Lessons from a minibinder designed against a RelE/StbE family toxin

The target is a type II toxin-antitoxin system mRNA interferase toxin of the RelE/StbE family, from Candidatus Taylorbacteria.

Target sequence: MIQKKAAKQQAIFSRNPFHPSLNSEEIAPKERAIWTFRVDRKYRIAFRFVDGRTVLLLTVGPHDWIYKLFR

Starting binder sequence: MFKEELKELAKEVKEIYDETKEEARKNGLSEKEFPEAFAKNSKKPKEKFAEIFKKYPEEAENYDWLFDEDNTPKQSLKAFQVLIQLFQ

Here is the predicted structure of the unmutated complex.
């Protein structure tokens, strides 16, 4: 179920990284240029943009855990 | 070249972003009001991207989400922040 939701959200991301269903947000600190997008209610993917269509995936995890990991 | 023109566009967008931040500070604009103010100030960059797209359509297609006509001001602000980040 979670893998299906991740694949669905990744397909949406490919069309527009800022589609509303993704809730893409930059996390603090701003200097690291780290973004997350929503997989489901509990999990997010953390990533960095490399260019307009390419991202470097950093990690997947619960929302609060990701925020703590990059502080 | 495409990357050089996009880099110059990113510099212009950063200048507008910084100007809008100062406008927000002076006029007491909230976080809710900031995206609309930035969108109002960003008309010229949108026109310049359309020109770049005409010159380099295959390369610019990778960045077309920057100016998706369905983007809200908040979505556009995030998109332009990425543009700035890529070419700082």
């Amino acid at each position: 179920m979670i893998q299906k939701k991740a694949a669905k959200q990744q397909a949406i991301f490919s069309r527009n990284p800022f589609h509303p269903s993704l809730n893409s947000e930059e996390i603090a600190p701003k200097e690291r240029a780290i973004w997350t997008f929503r997989v489901d209610r509990k999990y997010r993917i953390a990533f960095r943009f490399v260019d307009g269509r390419t991202v470097l995936l950093l990690t997947v995890g619960p929302h609060d855990w990701i925020y703590k990991l990059f502080r | 070249m495409f990357k050089e023109e996009l880099k110059e566009l990113a510099k212009e967008v950063k200048e507008i972003y910084d100007e809008t931040k100062e406008e927000a500070r002076k006029n007491g604009l909230s976080e809710k009001e900031f995206p609309e103010a930035f969108a109002k100030n960003s008309k010229k960059p949108k026109e310049k991207f359309a020109e770049i797209f005409k010159k380099y359509p295959e390369e610019a297609e990778n960045y077309d989400w920057l100016f998706d006509e369905d983007n809200t001001p908040k979505q556009s602000l995030k998109a332009f922040q990425v543009l700035i980040q890529l070419f700082q």

All structures and outcomes here were computed rather than measured, and real binding may differ.

Round 1. W65V/V82A lowered computed binding. In the binder, W65 had lain against target N16, P17, F18, F49 and G52, hydrogen-bonding to the G52 backbone, while V82 met target F18, W35 and F49. The variant could not be placed reliably. Both substitutions removed nonpolar surface, and valine also lacks tryptophan's hydrogen-bond donor. The starting design remained the parent sequence.

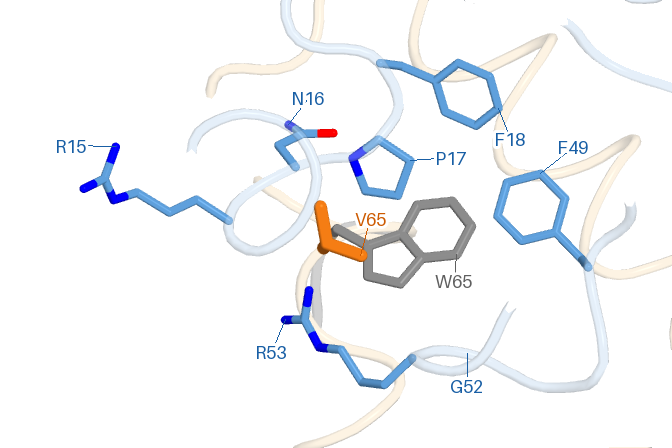
W65V laid onto the earlier pose near target N16, F18, F49 and G52, with the old side chain gray, the new one orange and target residues blue. Dashes in these pictures mark polar contacts in a single prediction; the discussion ignores those that don't recur across predictions.

Round 2. E61M was disfavored by the calculation and dropped. Binder E61 had only grazed target R53, and the variant's position was uncertain. A negative charge near that arginine may have helped, but so faint a contact explains little.

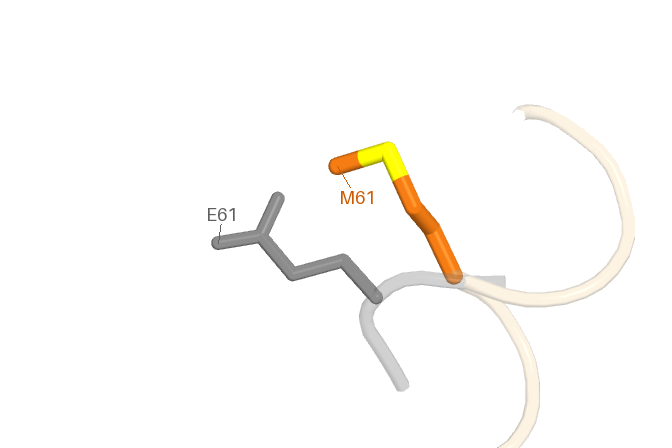
E61M, with no target residue close enough to be drawn.

Round 3. N62L/N71K ranked far lower and was discarded. Binder N62 had rested against target R53, and N71 had hydrogen-bonded to target N16. Both small amides were replaced at once and no dependable complex emerged, so neither substitution could be singled out.

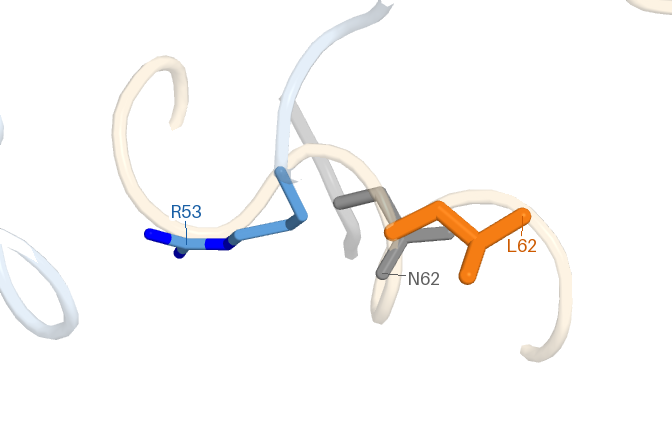
N62L laid onto the earlier pose beside target R53.

Round 4. D64S/V82A/L86I came out ahead in the prediction and became the parent sequence. Binder S64 gave up the aspartate's salt bridge to target R53. A82 kept target F18 and F49 but lost W35, while I86 covered target F49, V50 and D51 as leucine had. Binder W65 also slipped off F49. These losses do not explain the gain, but the salt bridge was evidently dispensable. Since V82A was tolerated here, W65V became the likelier cause of the decline in round 1.

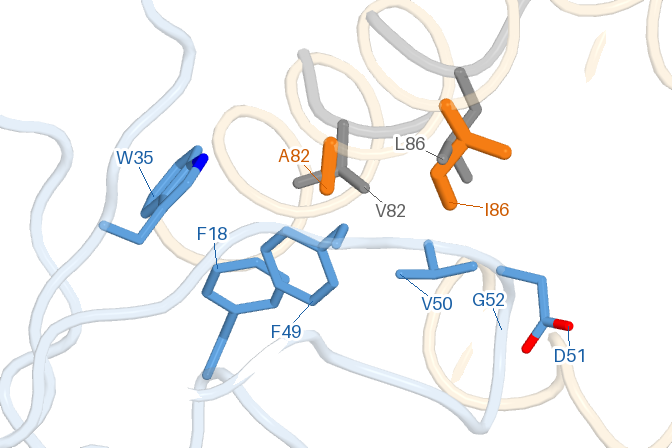
L86I and V82A among target F18, W35, F49, V50 and D51.

Round 5. N62F/W65Y was predicted to destabilize the complex and was not kept. Binder N62 had adjoined target R53, and W65 had spanned target N16, P17, F18 and G52. The variant had no trustworthy placement. Tyrosine is aromatic but may not reproduce the indole's hydrogen bond to the G52 backbone, although F62 could also have been responsible.

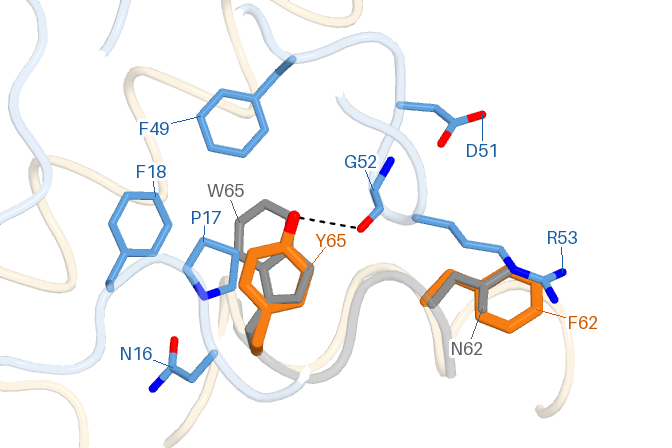
W65Y and N62F near target P17, F18, G52 and R53.

Round 6. With K78R/A82V, computed binding went down sharply, and the parent sequence stayed. Binder K78 had lain along target F18 and W35 and hydrogen-bonded to the target's S24 backbone, while A82 faced F18 and F49. The new arrangement was unresolved. Valine had been accommodated in the starting design, which hints that arginine, or the combination, fitted poorly.

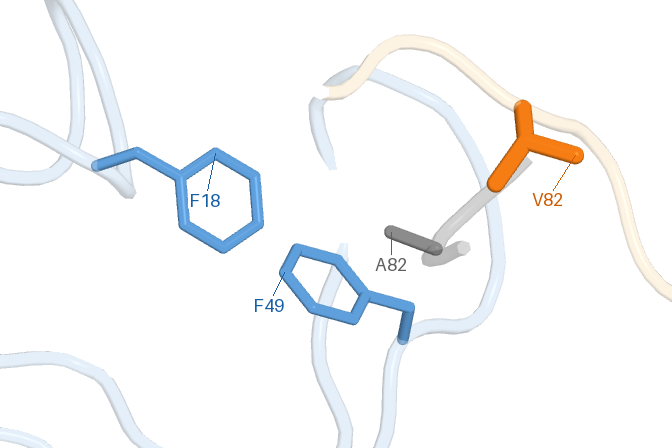
A82V laid onto the earlier pose beside target F18 and F49.

Round 7. Q85I/I86H fell far behind in the prediction and was set aside. Binder Q85 had hydrogen-bonded to target E26 and W35 and touched A33, while I86 covered target F49, V50 and D51. No convincing pose was found. Isoleucine cannot make the glutamine's side-chain hydrogen bonds, and histidine brings polarity next to F49, so either substitution could have hurt.

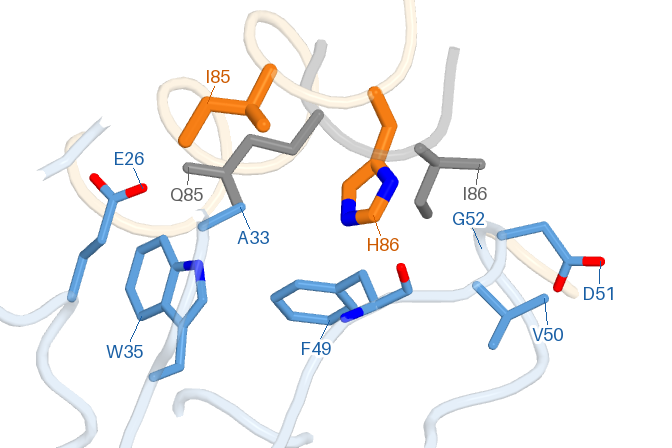
I86H and Q85I near target E26, A33, W35, F49 and V50.

Round 8. N71W/I86L was strongly disfavored by the calculation and left behind. Binder N71 had hydrogen-bonded to target N16, and I86 had sat on the target strand from F49 to D51. The variant did not dock reliably. Leucine had made those same strand contacts in the starting design, so suspicion fell on tryptophan in the binder's loop.

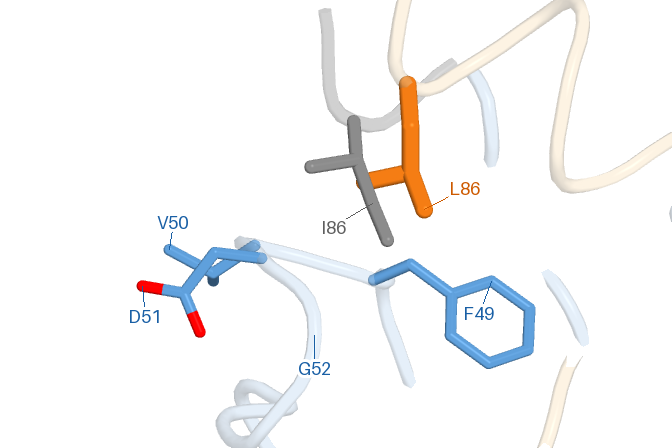
I86L beside target F49, V50, D51 and G52.

Round 9. K78R/Q81E/I86V ranked much lower and was not adopted. In the parent sequence, K78 met target F18, W35 and S24, Q81 brushed target W35, and I86 covered the F49 strand. The new contacts could not be established. E81 may have been repelled by nearby target E26, and valine offers less nonpolar surface, but these effects were inseparable from that of K78R.

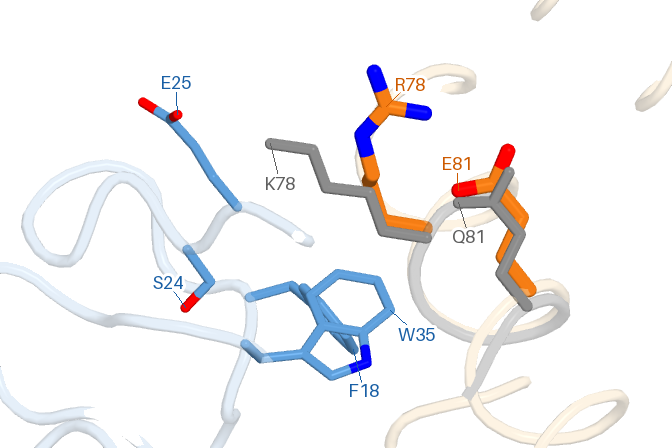
K78R and Q81E near target F18, S24, E25 and W35.

Round 10. N71Y/Q81I raised computed binding and was carried forward. Binder I81 settled against target W35, which glutamine had only skimmed. Y71 exchanged the hydrogen bond to target N16 for faint contact with N16 and F18. Elsewhere in the binder, W65 regained target F49 and Q75 stopped leaning on F18. Better coverage of the W35 ring is a plausible reason, though it was not isolated.

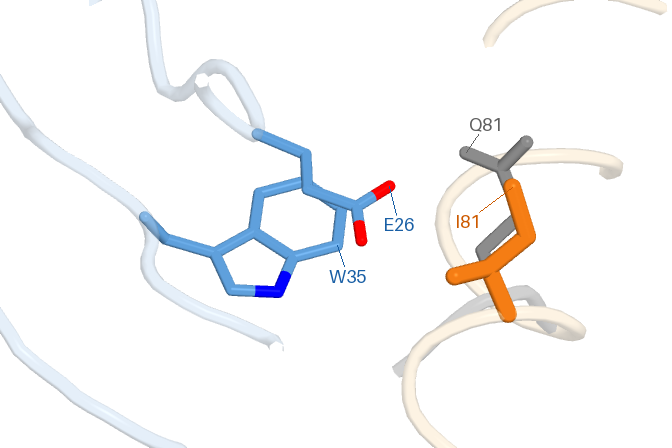
Q81I beside target E26 and W35.

Round 11. N62T/I86L left computed binding about unchanged, so the parent sequence stood. Binder T62 preserved the contact and hydrogen bond that N62 by then made with target R53, and also reached target G52. L86 matched the contacts of isoleucine. Binder Y71 gained firmer contact with target F18, while Y63 lost target D51. Both substitutions conserved side-chain character, probably explaining the tolerance.

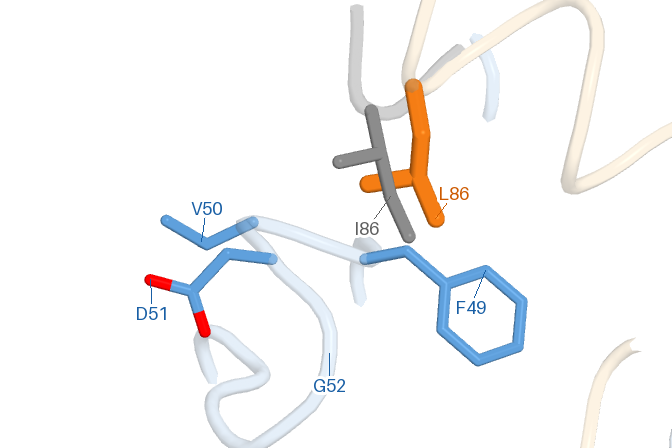
I86L against target F49, V50, D51 and G52.

Round 12. Y63T/I81F/Q85Y was predicted to destabilize the complex greatly and was abandoned. Binder Y63 had lain over target D51 and G52, hydrogen-bonding to the G52 backbone. I81 had touched target W35, and Q85 had bonded to target E26 and W35. With no reliable structure, one can only infer that threonine was too short or that the new rings crowded W35.

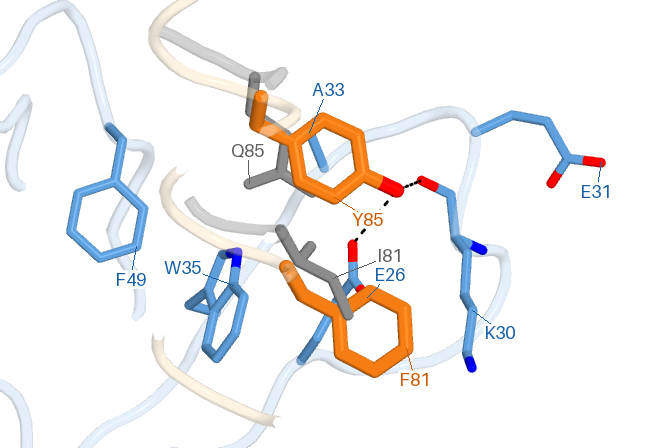
Q85Y and I81F near target E26, K30, A33 and W35.

Round 13. S76T ranked level with the parent sequence and was not retained. Neither side chain at this binder position made lasting contact with the target, consistent with an extra methyl group mattering little.

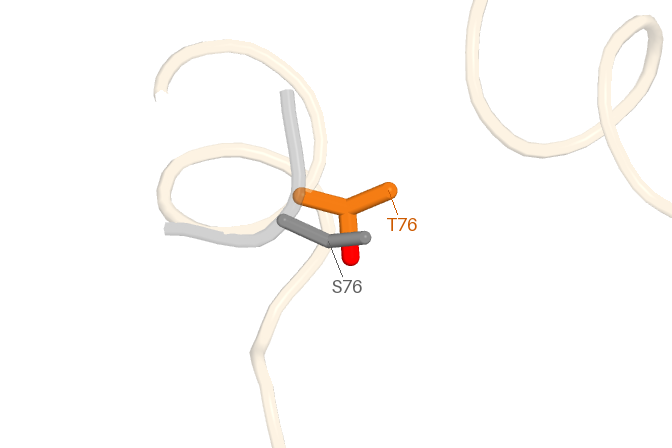
S76T, with no target residue near enough to be shown.

Round 14. F67R was favored by the calculation and entered the parent sequence. Neither residue at this binder loop position touched the target consistently. Binder Y71 moved against target F18, while W65 again lost target F49. The benefit may have come indirectly, through the loop's shape or charge, but the contacts do not settle this.

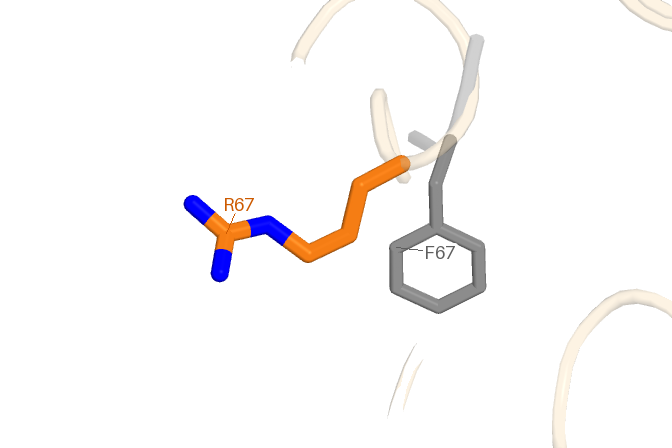
F67R, with no target residue within drawing range.

Round 15. Computed binding went down steeply with W65Q/A79Y, which was dropped. Binder W65 had met target P17, F18 and G52, and A79 had sat against target F18. The variant's placement was doubtful. Glutamine lacks the indole's broad face, and tyrosine may have been too large for the space alanine occupied.

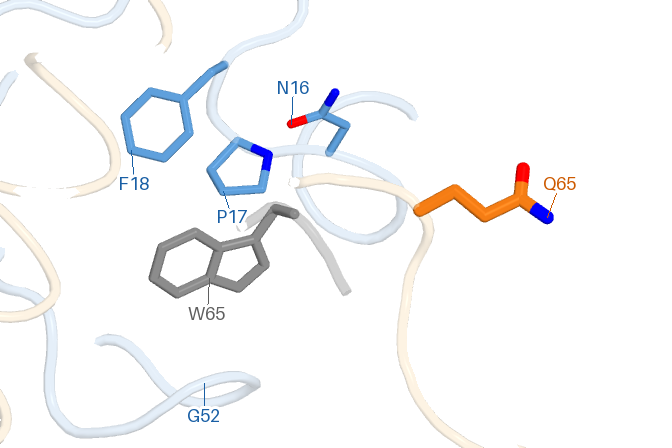
W65Q laid onto the earlier pose near target N16, P17, F18 and G52.

Round 16. Y71D/K78Y came out behind in the prediction and was not kept. Binder Y71 had by then both hydrogen-bonded to target N16 and lain against F18, whereas D71 held no persistent contact. Y78 still met target F18 and W35 but lost lysine's hydrogen bond to the S24 backbone. Either loss could account for the decline.

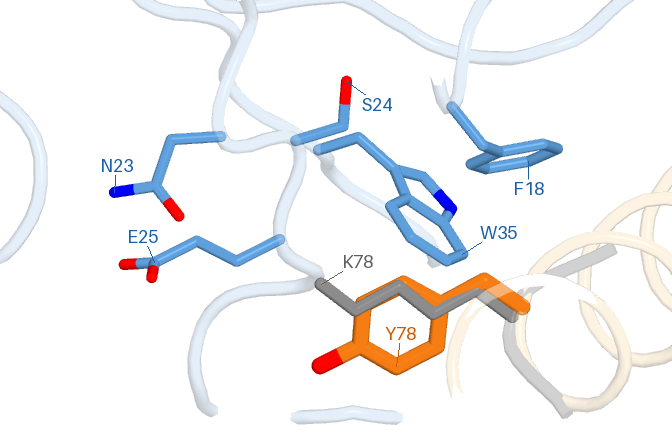
K78Y among target F18, N23, S24, E25 and W35.

Round 17. F53Q/I81R was predicted to stabilize the complex and became the parent sequence. Binder R81 kept contact with target W35 and added a salt bridge to target E26. Binder position 53 had no regular target contact before or after, and Y71 lost target F18. Arginine seems well suited here, with a long stem for the ring and a positive tip for the glutamate, although F53Q may have contributed.

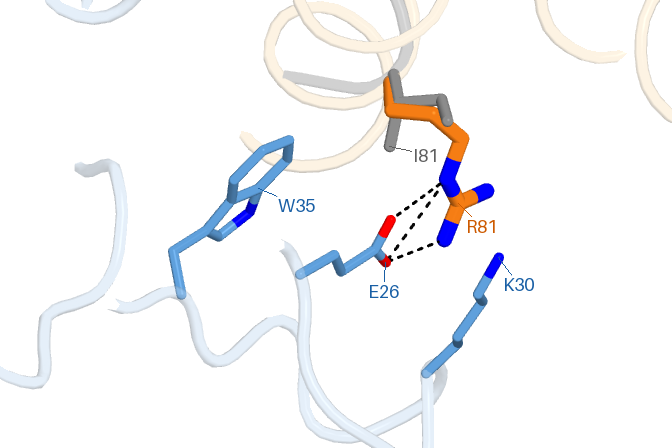
I81R beside target E26, K30 and W35.

Round 18. K78R, alone this time, ranked lower, and lysine was retained. Binder R78 still lay against target F18 and W35, but lost both the hydrogen bond to the target's S24 backbone and the salt bridge that K78 now formed with target E25. The charge was unchanged, so lysine's compact tip probably fitted this loop better. This may also partly explain rounds 6 and 9.

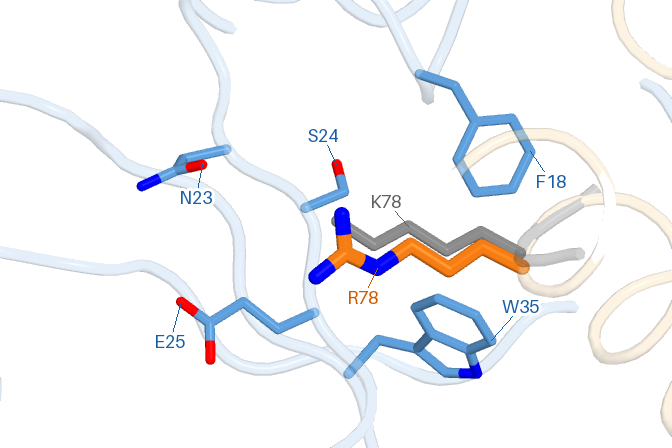
K78R among target F18, N23, S24, E25 and W35.

The best design came from round 17 and carried F53Q/D64S/F67R/N71Y/Q81R/V82A/L86I. It ranked far higher than the starting design, with a confidently predicted interface.

Final binder sequence: MFKEELKELAKEVKEIYDETKEEARKNGLSEKEFPEAFAKNSKKPKEKFAEIQKKYPEEAENYSWLRDEDYTPKQSLKAFRALIQIFQ

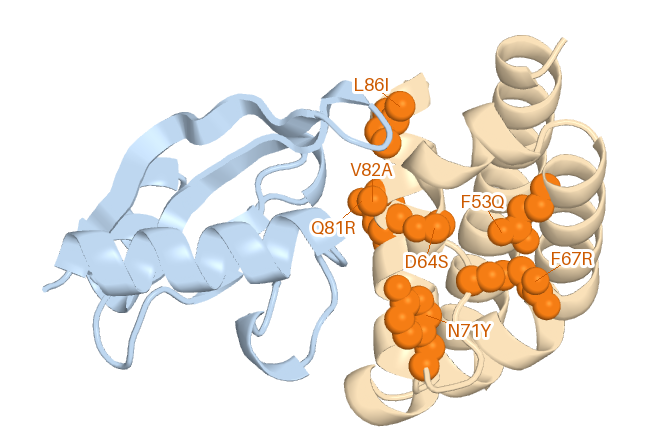
The whole final complex, with the target pale blue, the binder pale orange and side chains that differ from the start as orange spheres.

For this target, the predictions favor nonpolar coverage of F18, W35 and F49, bordered by well-placed polar groups. On the binder's third helix, they favor Y63 and W65, both hydrogen-bonding to the target's G52 backbone, and a small polar residue, asparagine or threonine, at 62 beside target R53. In the following loop, tyrosine or asparagine at 71 can hydrogen-bond to target N16.

On the binder's fourth helix, they favor lysine at 78 for target S24 and E25, arginine at 81 for target E26 and W35, and glutamine at 85 to hydrogen-bond with that same pair. Binder Q75 bonds to the target's F18 backbone. Alanines at 79 and 82 sit against target F18 and F49 respectively, and isoleucine or leucine at 86 covers the F49 strand.

The clearest substitutions to avoid are K78R and E61M, each disfavored alone. Replacing binder Y63, W65 or Q85, enlarging 62 or 79, placing glutamate at 81, or using histidine or valine at 86 also accompanied lower computed binding, though only in combination with other substitutions.